Minibinder design against a Peribacillus tepidiphilus Hsp20/alpha crystallin family protein

Target sequence: MDKSTSNKKGDSLTFEQWMEKFFLDPFTSYLDESEFRIDVYETTEEYIVEALLQEYLPKQLEVEVNHDVLTIKMEAEEIGKTFRKKRNIRFPFYIYNHSINAFYDHGILEVKIKKTKNTHTNQKKQIQVKSIK

Starting binder sequence: GISEEYLQEVMSAASAVIQKEIDQTLAEVAENKLENLQKVIYDRRRIIRLLQTMEAFFVRYDVDKSIADRFFGQFDVEEVLRKADEFIAEMEAQ

Folding the sequences together gives this model.
């Protein structure tokens, strides 16, 4: 099996364990209620993380990558008071050296991580969020 | 590779999730309410993402094409996507 394990910093999750977490793990549902809903998908070309943010009407969105962790932060305002919510998604391999794009559309933030590696060397970086309508 | 038991476990769990999303989308469309627009847009997208995820899983582990074809064949995907698209178009025109 040809896996992208060469990018892995350590043996915390196999791909099979990550897939099981995606389909079977109720822990994600617990965090969906306390912060905001996250869905994670894998296509043949990409890993996709979707954040369901329409109920908050966020004023700011931040997407950060640190080695194998994708962090999504949102800031919103309710009756003049600022509040913040955050989710962390740990991949079973390093993602900092993959092409990553983020799009916000119809209240959904989509972060797409190409499976092919690029030449980026920064292990911690911010991803610009692009609005599509 | 993966074991036959794990393959069946993943397929069974994915089938339940995908069918639940299809049923939920059809129910939301049938209510025929503008307030369902964002939910239908999201749920339609999620059906596609779940199917794409299973395709990637089958490709990664070189799962036999007949098994993959049978898995995808259990869902009436064309119908739910068509109904969702018709609903979205109708609601966005209002």
């Amino acid at each position: 099996m040809d896996k992208s394990t060469s990018n892995k910093k350590g043996d915390s999750l196999t791909f099979e364990q990550w897939m099981e977490k995606f389909f079977l793990d109720p822990f994600t549902s617990y965090l969906d209620e306390s912060e905001f809903r996250i869905d994670v998908y894998e296509t043949t070309e990409e890993y996709i993380v979707e954040a369901l943010l329409q109920e908050y009407l966020p004023k700011q969105l931040e997407v950060e990558v640190n080695h194998d962790v994708l962090t999504i932060k949102m800031e919103a305002e309710e009756i003049g008071k600022t509040f913040r919510k955050k989710r962390n998604i740990r991949f079973p391999f390093y993602i900092y050296n993959h092409s990553i794009n983020a799009f916000y559309d119809h209240g959904i933030l989509e972060v797409k991580i190409k499976k092919t590696k690029n030449t980026h060397t920064n292990q911690k970086k911010q991803i610009q969020v692009k609005s599509i309508k | 590779g993966i074991s036959e038991e794990y393959l069946q476990e993943v397929m069974s769990a994915a089938s339940a999730v995908i069918q639940k999303e299809i049923d939920q989308t059809l129910a939301e469309v049938a209510e025929n309410k503008l307030e369902n627009l964002q939910k239908v847009i999201y749920d339609r997208r999620r059906i596609i993402r779940l199917l794409q995820t299973m395709e990637a899983f089958f490709v990664r582990y070189d799962v036999d094409k007949s098994i993959a074809d049978r898995f995808f064949g259990q869902f009436d995907v064309e119908e739910v996507l068509r109904k969702a698209d018709e609903f979205i178009a109708e609601m966005e025109a209002q």

All structures and outcomes here came from computational prediction and evaluation of the interface, not from measurement.

For the binder carrying p.Glu21Lys + p.Gln38Asn, predicted association was disfavored relative to the starting design, which remained the current lead. Position 21 had no stable contact with either side chain. Position 38 traded a faint touch on target His106 for a backbone hydrogen bond to target Gln54, while binder Tyr42 lost its packing against target Ile108, possibly the greater cost.

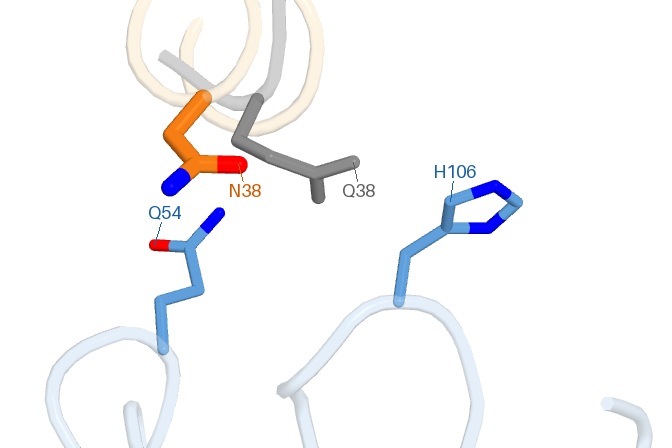
Position 38 in p.Gln38Asn near target Gln54 and His106, with the old side chain gray, the new one orange and target residues blue. Throughout, dashed lines are the polar contacts of just the one model drawn; the discussion ignores those that don't recur across predictions.

The p.Ala56Arg + p.Arg60His change greatly decreased predicted affinity, leaving no reliable pose. Binder Ala56 had nestled against target Glu42, Thr43 and Thr44, where arginine may not have fit. Histidine, short and mostly neutral, was also a poor substitute for Arg60's salt bridge to target Glu42.

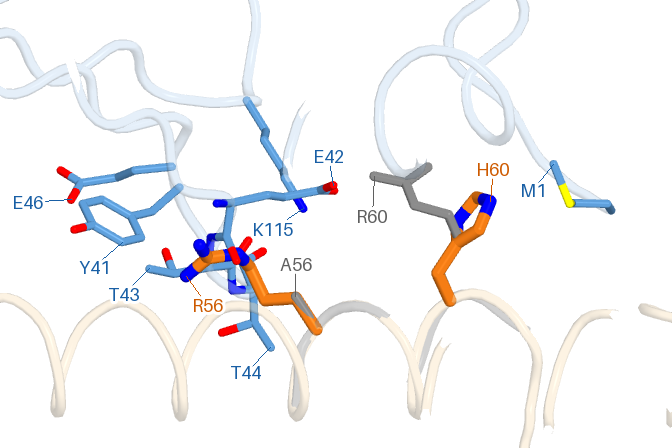
The p.Ala56Arg + p.Arg60His candidate laid onto the lead's pose, near target Glu42, Thr43, Thr44 and Lys115.

Modelled binding after p.Glu21Asp + p.Arg46Leu moved sharply downward, and the binder could not be placed with confidence. Its Glu21 had made no lasting contact, whereas Arg46 had rested on target Tyr41 and hydrogen-bonded to it. Leucine could not supply that bond, making it the likelier cause.

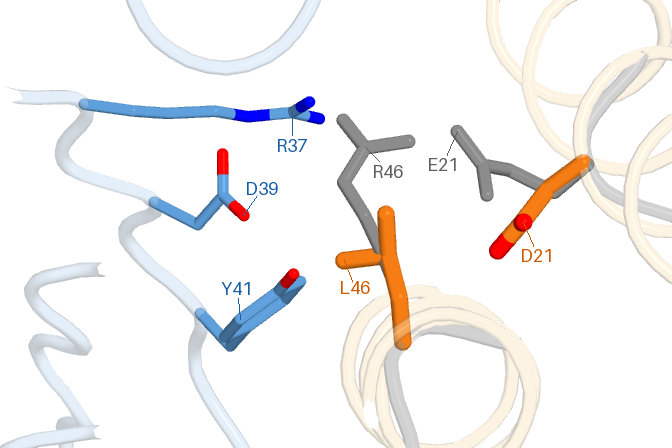
The p.Glu21Asp + p.Arg46Leu candidate laid onto the lead's pose, near target Arg37, Asp39 and Tyr41.

With p.Arg45Lys + p.Arg49Phe, the predicted complex seemed far more loosely bound, with an uncertain pose. Binder Arg45 had formed a salt bridge with target Asp105, and Arg49 with target Glu50 and Glu110. Phenylalanine removed a charge facing this acidic patch, and lysine offered less hydrogen bonding than arginine.

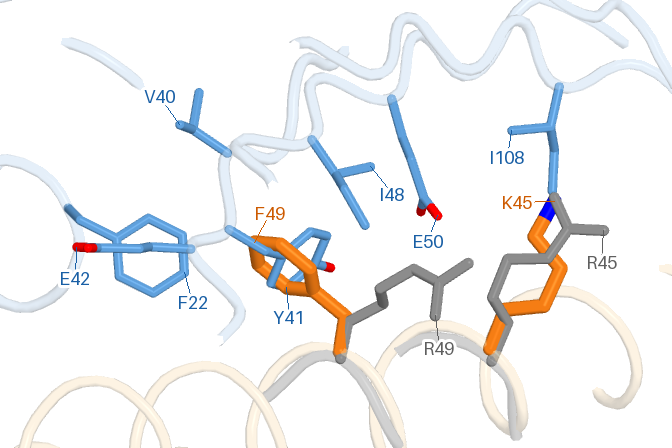
The p.Arg45Lys + p.Arg49Phe candidate laid onto the lead's pose, near target Tyr41, Ile48, Glu50 and Ile108.

As for p.Arg45Ala + p.Ala56Asn, the binder was predicted to bind much worse, and no dependable pose emerged. Alanine lacked the charge and reach with which Arg45 had engaged target Asp105, Glu50 and Ile108. Asparagine may also have crowded target residues 42 to 44.

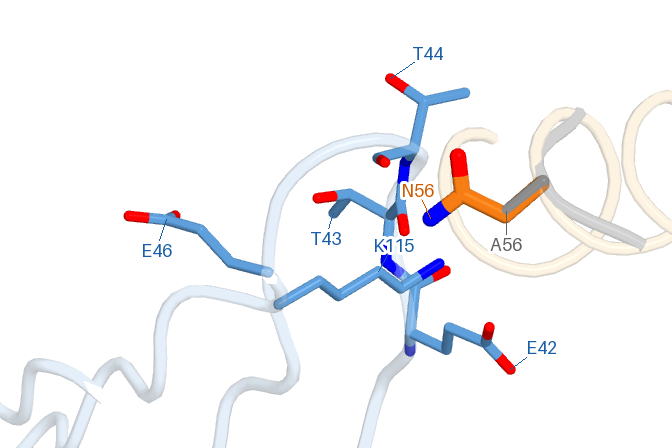
The p.Ala56Asn site laid onto the lead's pose, near target Glu42, Thr43 and Thr44.

For the candidate carrying p.Gln38His + p.Leu50Ile, predicted association was on par with the current lead, which was kept. Binder position 38 shifted its glancing contact from target His106 to Gln54. Ile50 only grazed target Tyr41, where leucine had packed, so some loosening there appeared tolerable.

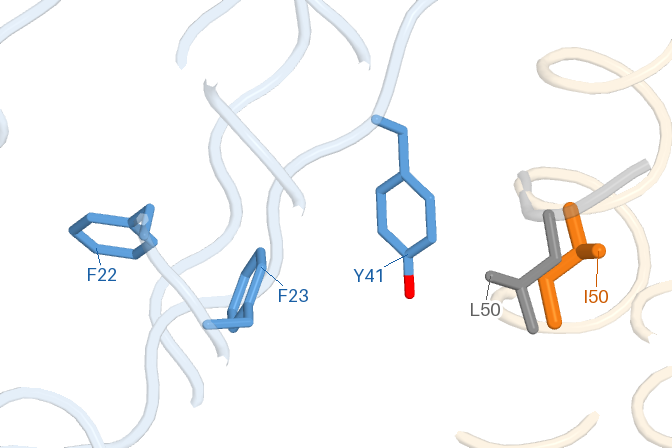
The p.Leu50Ile site with target Phe22, Phe23 and Tyr41.

The p.Arg45Tyr + p.Gln52Leu + p.Tyr61Val change strongly decreased predicted affinity and left the pose unresolved. Binder Gln52 had lain against target Thr43, and Tyr61 had brushed target Glu16. Losing Arg45's salt bridge was a plausible cause, though the mutations could not be separated.

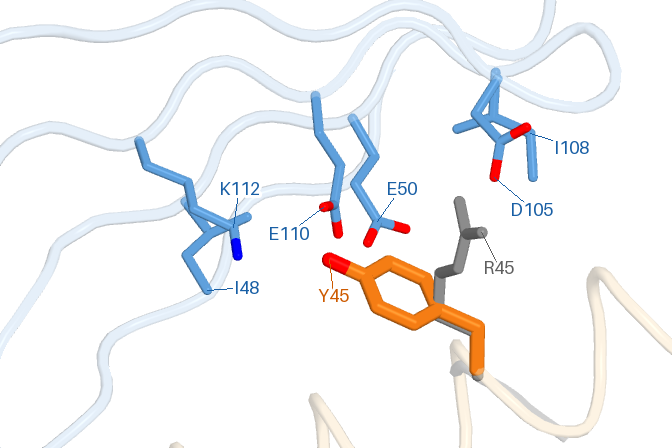
The p.Arg45Tyr site laid onto the lead's pose, near target Glu50, Asp105, Ile108 and Glu110.

Computed binding after p.Gln38Leu + p.Asp43Lys + p.Thr53Asn fell steeply, with no trustworthy pose. Binder Gln38 had made little contact and Asp43 none that persisted, but Thr53 had hydrogen-bonded to the backbone of target Glu42. Asparagine, which suits helices poorly, may have disturbed that close approach.

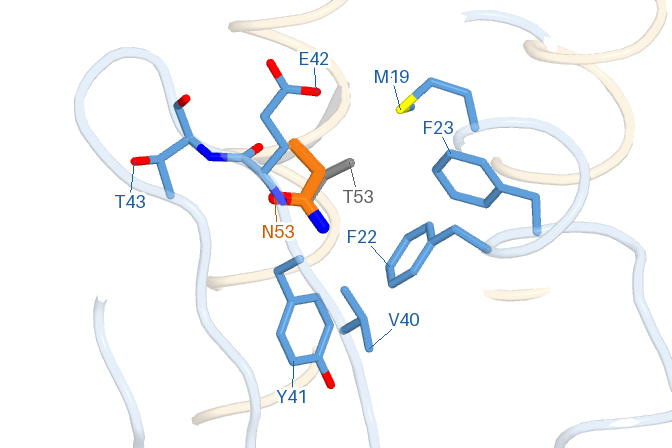
The p.Thr53Asn site laid onto the lead's pose, near target Phe23, Tyr41 and Glu42.

With p.Ile41Val + p.Tyr42Trp + p.Arg45Asn, the modelled complex seemed more loosely bound. In the binder, the shorter Val41 scarcely reached target His106. Trp42 still met target Ile108 but lost tyrosine's hydrogen bonds to target Arg37 and Asp39 and its packing against Leu52. Asn45 hydrogen-bonded to target Glu50 but gave up the salt bridge to Asp105.

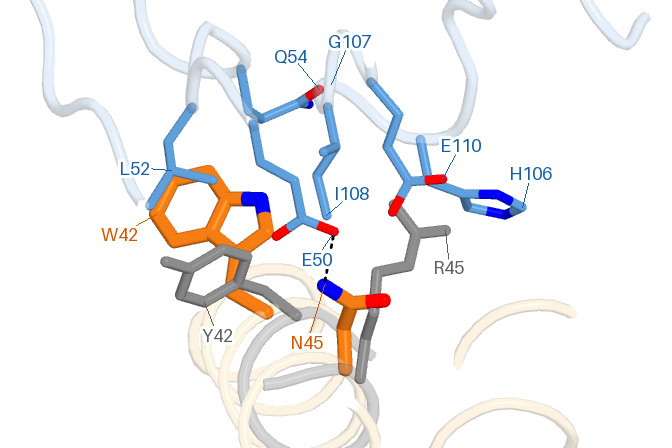
The p.Tyr42Trp and p.Arg45Asn sites with target Glu50, Leu52, His106 and Ile108.

As for p.Arg45Thr + p.Thr53Tyr, the binder was expected to bind far worse and had no convincing placement. Threonine could not reproduce Arg45's ion pairing, and a tyrosine ring may have been too bulky where Thr53 had approached the backbone of target Glu42.

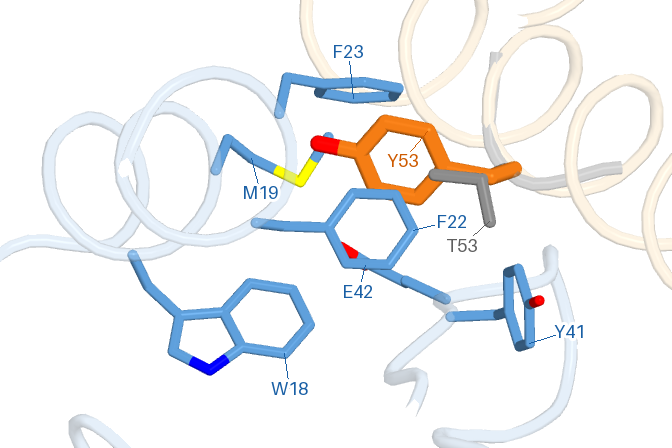
The p.Thr53Tyr site laid onto the lead's pose, near target Met19, Phe23, Tyr41 and Glu42.

For the binder carrying p.Gln8Glu + p.Phe57Trp, predicted association was favored, and this candidate became the current lead. Position 8 stayed out of steady contact. Phe57 had also lacked a stable partner, but Trp57 packed against target Glu16 and hydrogen-bonded to target Glu42. Its larger ring and indole NH probably explained the gain.

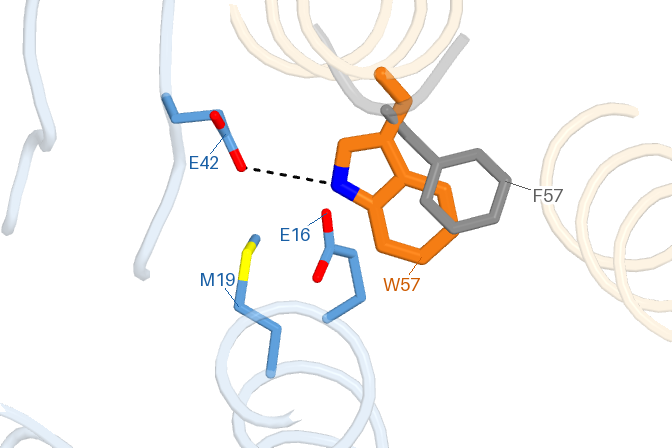
The p.Phe57Trp site with target Glu16, Met19 and Glu42.

The p.Tyr6Arg + p.Glu8Gln + p.Ala13Gln change increased predicted affinity and was carried forward in the new lead. Binder Arg6 replaced a hydrogen bond to target Glu20 with a salt bridge, Gln13 reached target Leu24 where alanine had not, and the restored Gln8 stayed uninvolved. Binder Ala14, Leu50 and Met54 also gained packing against target Phe23, suggesting a closer fit to the target's helical segment.

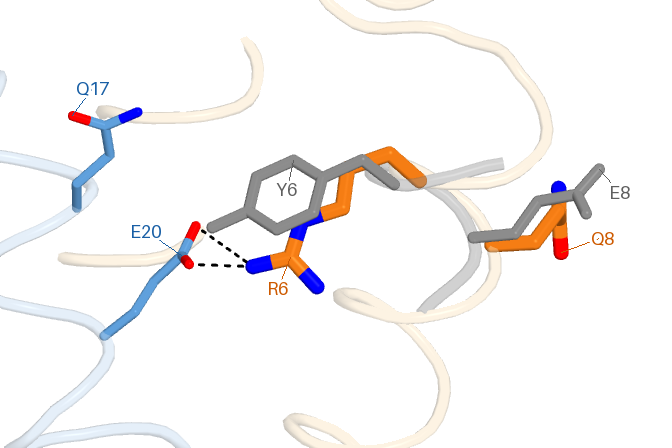
The p.Tyr6Arg and p.Glu8Gln sites with target Gln17 and Glu20.

Modelled binding after p.Arg6Gln + p.Gln13Leu + p.Trp57Phe moved downward from the current lead. Binder Gln6 lay against target Phe15 without the Glu20 salt bridge, and position 13 switched from target Leu24 to Phe23. Phe57 met target Trp18 instead of Met19, Phe23 and Glu42, and could not hydrogen-bond. Binder Tyr42 and Leu50 lost their contacts with target Arg37 and Phe23, respectively. A new hydrogen bond from binder Glu92 to target His106 apparently did not compensate.

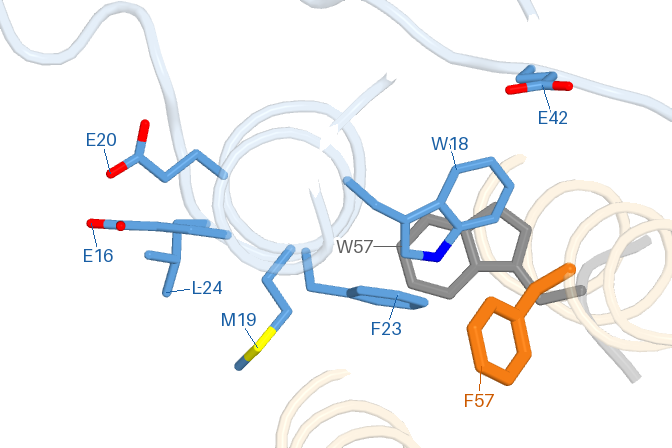
The p.Trp57Phe site with target Trp18, Met19, Phe23 and Glu42.

With p.Gln13Arg + p.Gln38Leu + p.Thr53Ser, the predicted complex seemed less tightly bound. Binder Arg13 added a hydrogen bond to the backbone of target Leu24, Leu38 packed against target Gln54 as glutamine had, and Ser53 kept its bonds to target Glu42 while touching Phe23. Apart from binder Val59 leaving target Thr44, the contacts did little to explain the decline.

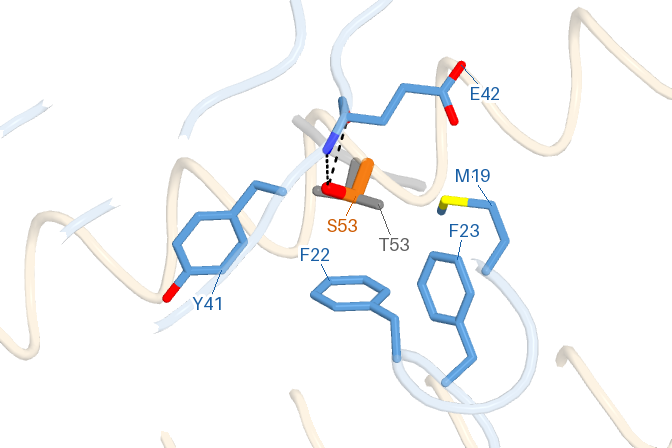
The p.Thr53Ser site with target Phe23, Tyr41 and Glu42.

As for p.Tyr42Leu + p.Arg49Met, the binder ended up with much weaker predicted binding. Its Leu42 merely skimmed target Gln54, abandoning Arg37, Asp39 and Leu52. Met49 still lay against target Tyr41 and Ile48 but could not form salt bridges with Glu50 and Glu110, suggesting that packing alone was insufficient. Binder Arg46 also lost its hydrogen bond to target Tyr41, and Val59 its contact with target Thr44.

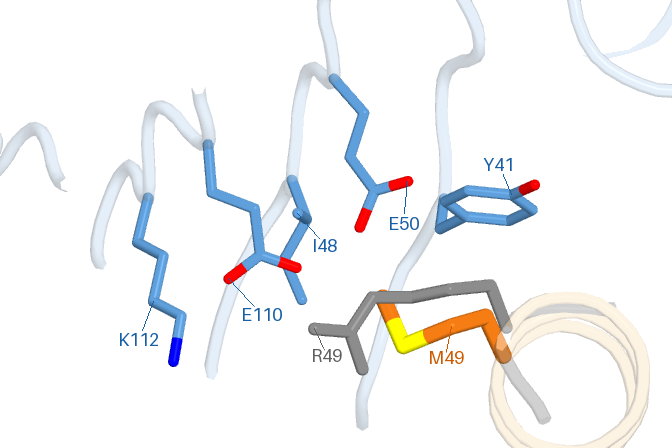
The p.Arg49Met site with target Tyr41, Ile48, Glu50 and Glu110.

For the candidate carrying p.Tyr42Phe + p.Thr53Gln + p.Trp57Phe, predicted association was disfavored relative to the current lead. Binder Phe42 still packed but lacked the hydroxyl for bonding to target Arg37 and Asp39. At target Glu42, binder Gln53 kept side-chain bonding but lost the link between backbones, and Phe57 withdrew to target Glu16. Binder Gln13, Ala14 and Gln38 also lost packing. These losses presumably outweighed new contacts from binder Glu55 to target Thr44 and binder Glu92 to target His106.

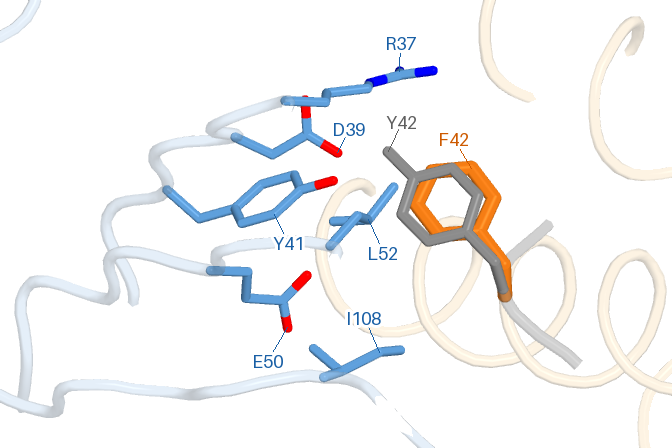
The p.Tyr42Phe site with target Arg37, Asp39, Leu52 and Ile108.

The p.Gln13His + p.Arg46Tyr + p.Arg60Tyr change sharply decreased predicted affinity, and no credible pose was found. Binder Gln13 had touched target Leu24, while Arg46 and Arg60 had formed salt bridges with target Asp39 and Glu42, respectively. Neutral tyrosines could not replace that pairing, which probably mattered most.

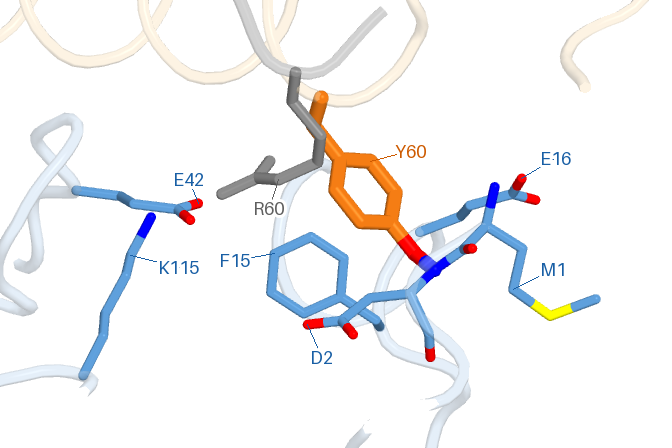
The p.Arg60Tyr site laid onto the lead's pose, near target Phe15, Glu16, Glu42 and Lys115.

Computed binding after p.Glu28Leu + p.Gln38Leu + p.Asp43Lys moved upward, and this candidate became the lead. Binder Leu38 kept the packing against target Gln54 and added a backbone hydrogen bond to it. Positions 28 and 43 had no stable contacts before or after, though removing their negative charges may have suited the acidic target surface. Leu38 had also appeared in weaker candidates, each altered at Thr53, so no single mutation could be credited.

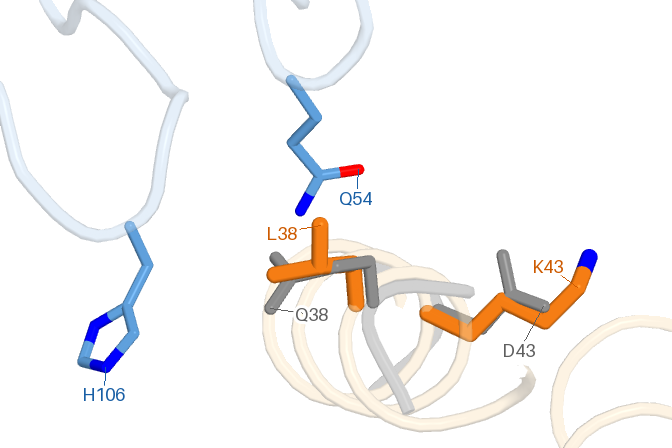
The p.Gln38Leu and p.Asp43Lys sites with target Gln54 and His106.

That candidate was the best overall, with a confidently modelled interface and far better predicted binding than the start. It carried p.Tyr6Arg + p.Ala13Gln + p.Glu28Leu + p.Gln38Leu + p.Asp43Lys + p.Phe57Trp.

Final binder sequence: GISEERLQEVMSQASAVIQKEIDQTLALVAENKLENLLKVIYKRRRIIRLLQTMEAWFVRYDVDKSIADRFFGQFDVEEVLRKADEFIAEMEAQ

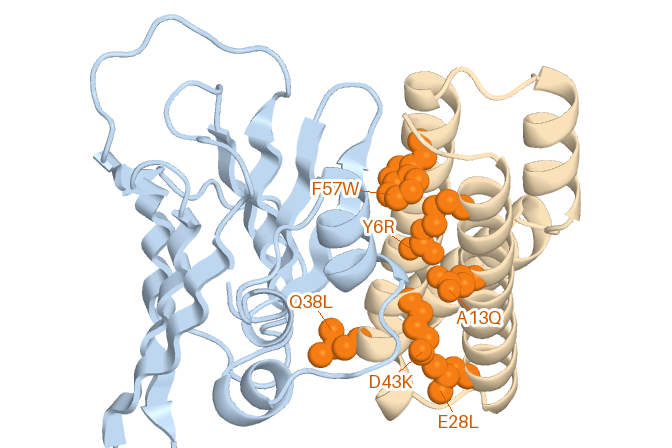
The whole final complex, with the target pale blue, the binder pale orange and side chains differing from the start as orange spheres.

The predictions favored a binder whose second helix presented arginines to the acidic residues of the target's strands: Arg45 to Asp105 and Glu110, Arg46 to Asp39, Arg49 to Glu50 and Glu110, and Arg60 to Glu42. They also favored aromatics able to hydrogen-bond, with binder Tyr42 reaching target Arg37 and Asp39, and Trp57 reaching target Glu42. Compact Thr53 and Ala56 suited the close approach to target residues 42 to 44. The target's helical segment was best met by binder Arg6 at Glu20, Gln13 at Leu24, and nonpolar Ala14, Leu50 and Met54 around Phe23.

Although mutations were always combined, leaving individual roles inferred, the predictions argued against replacing those arginines, losing the hydrogen bonds of Tyr42 or Trp57, substituting Thr53 and enlarging Ala56.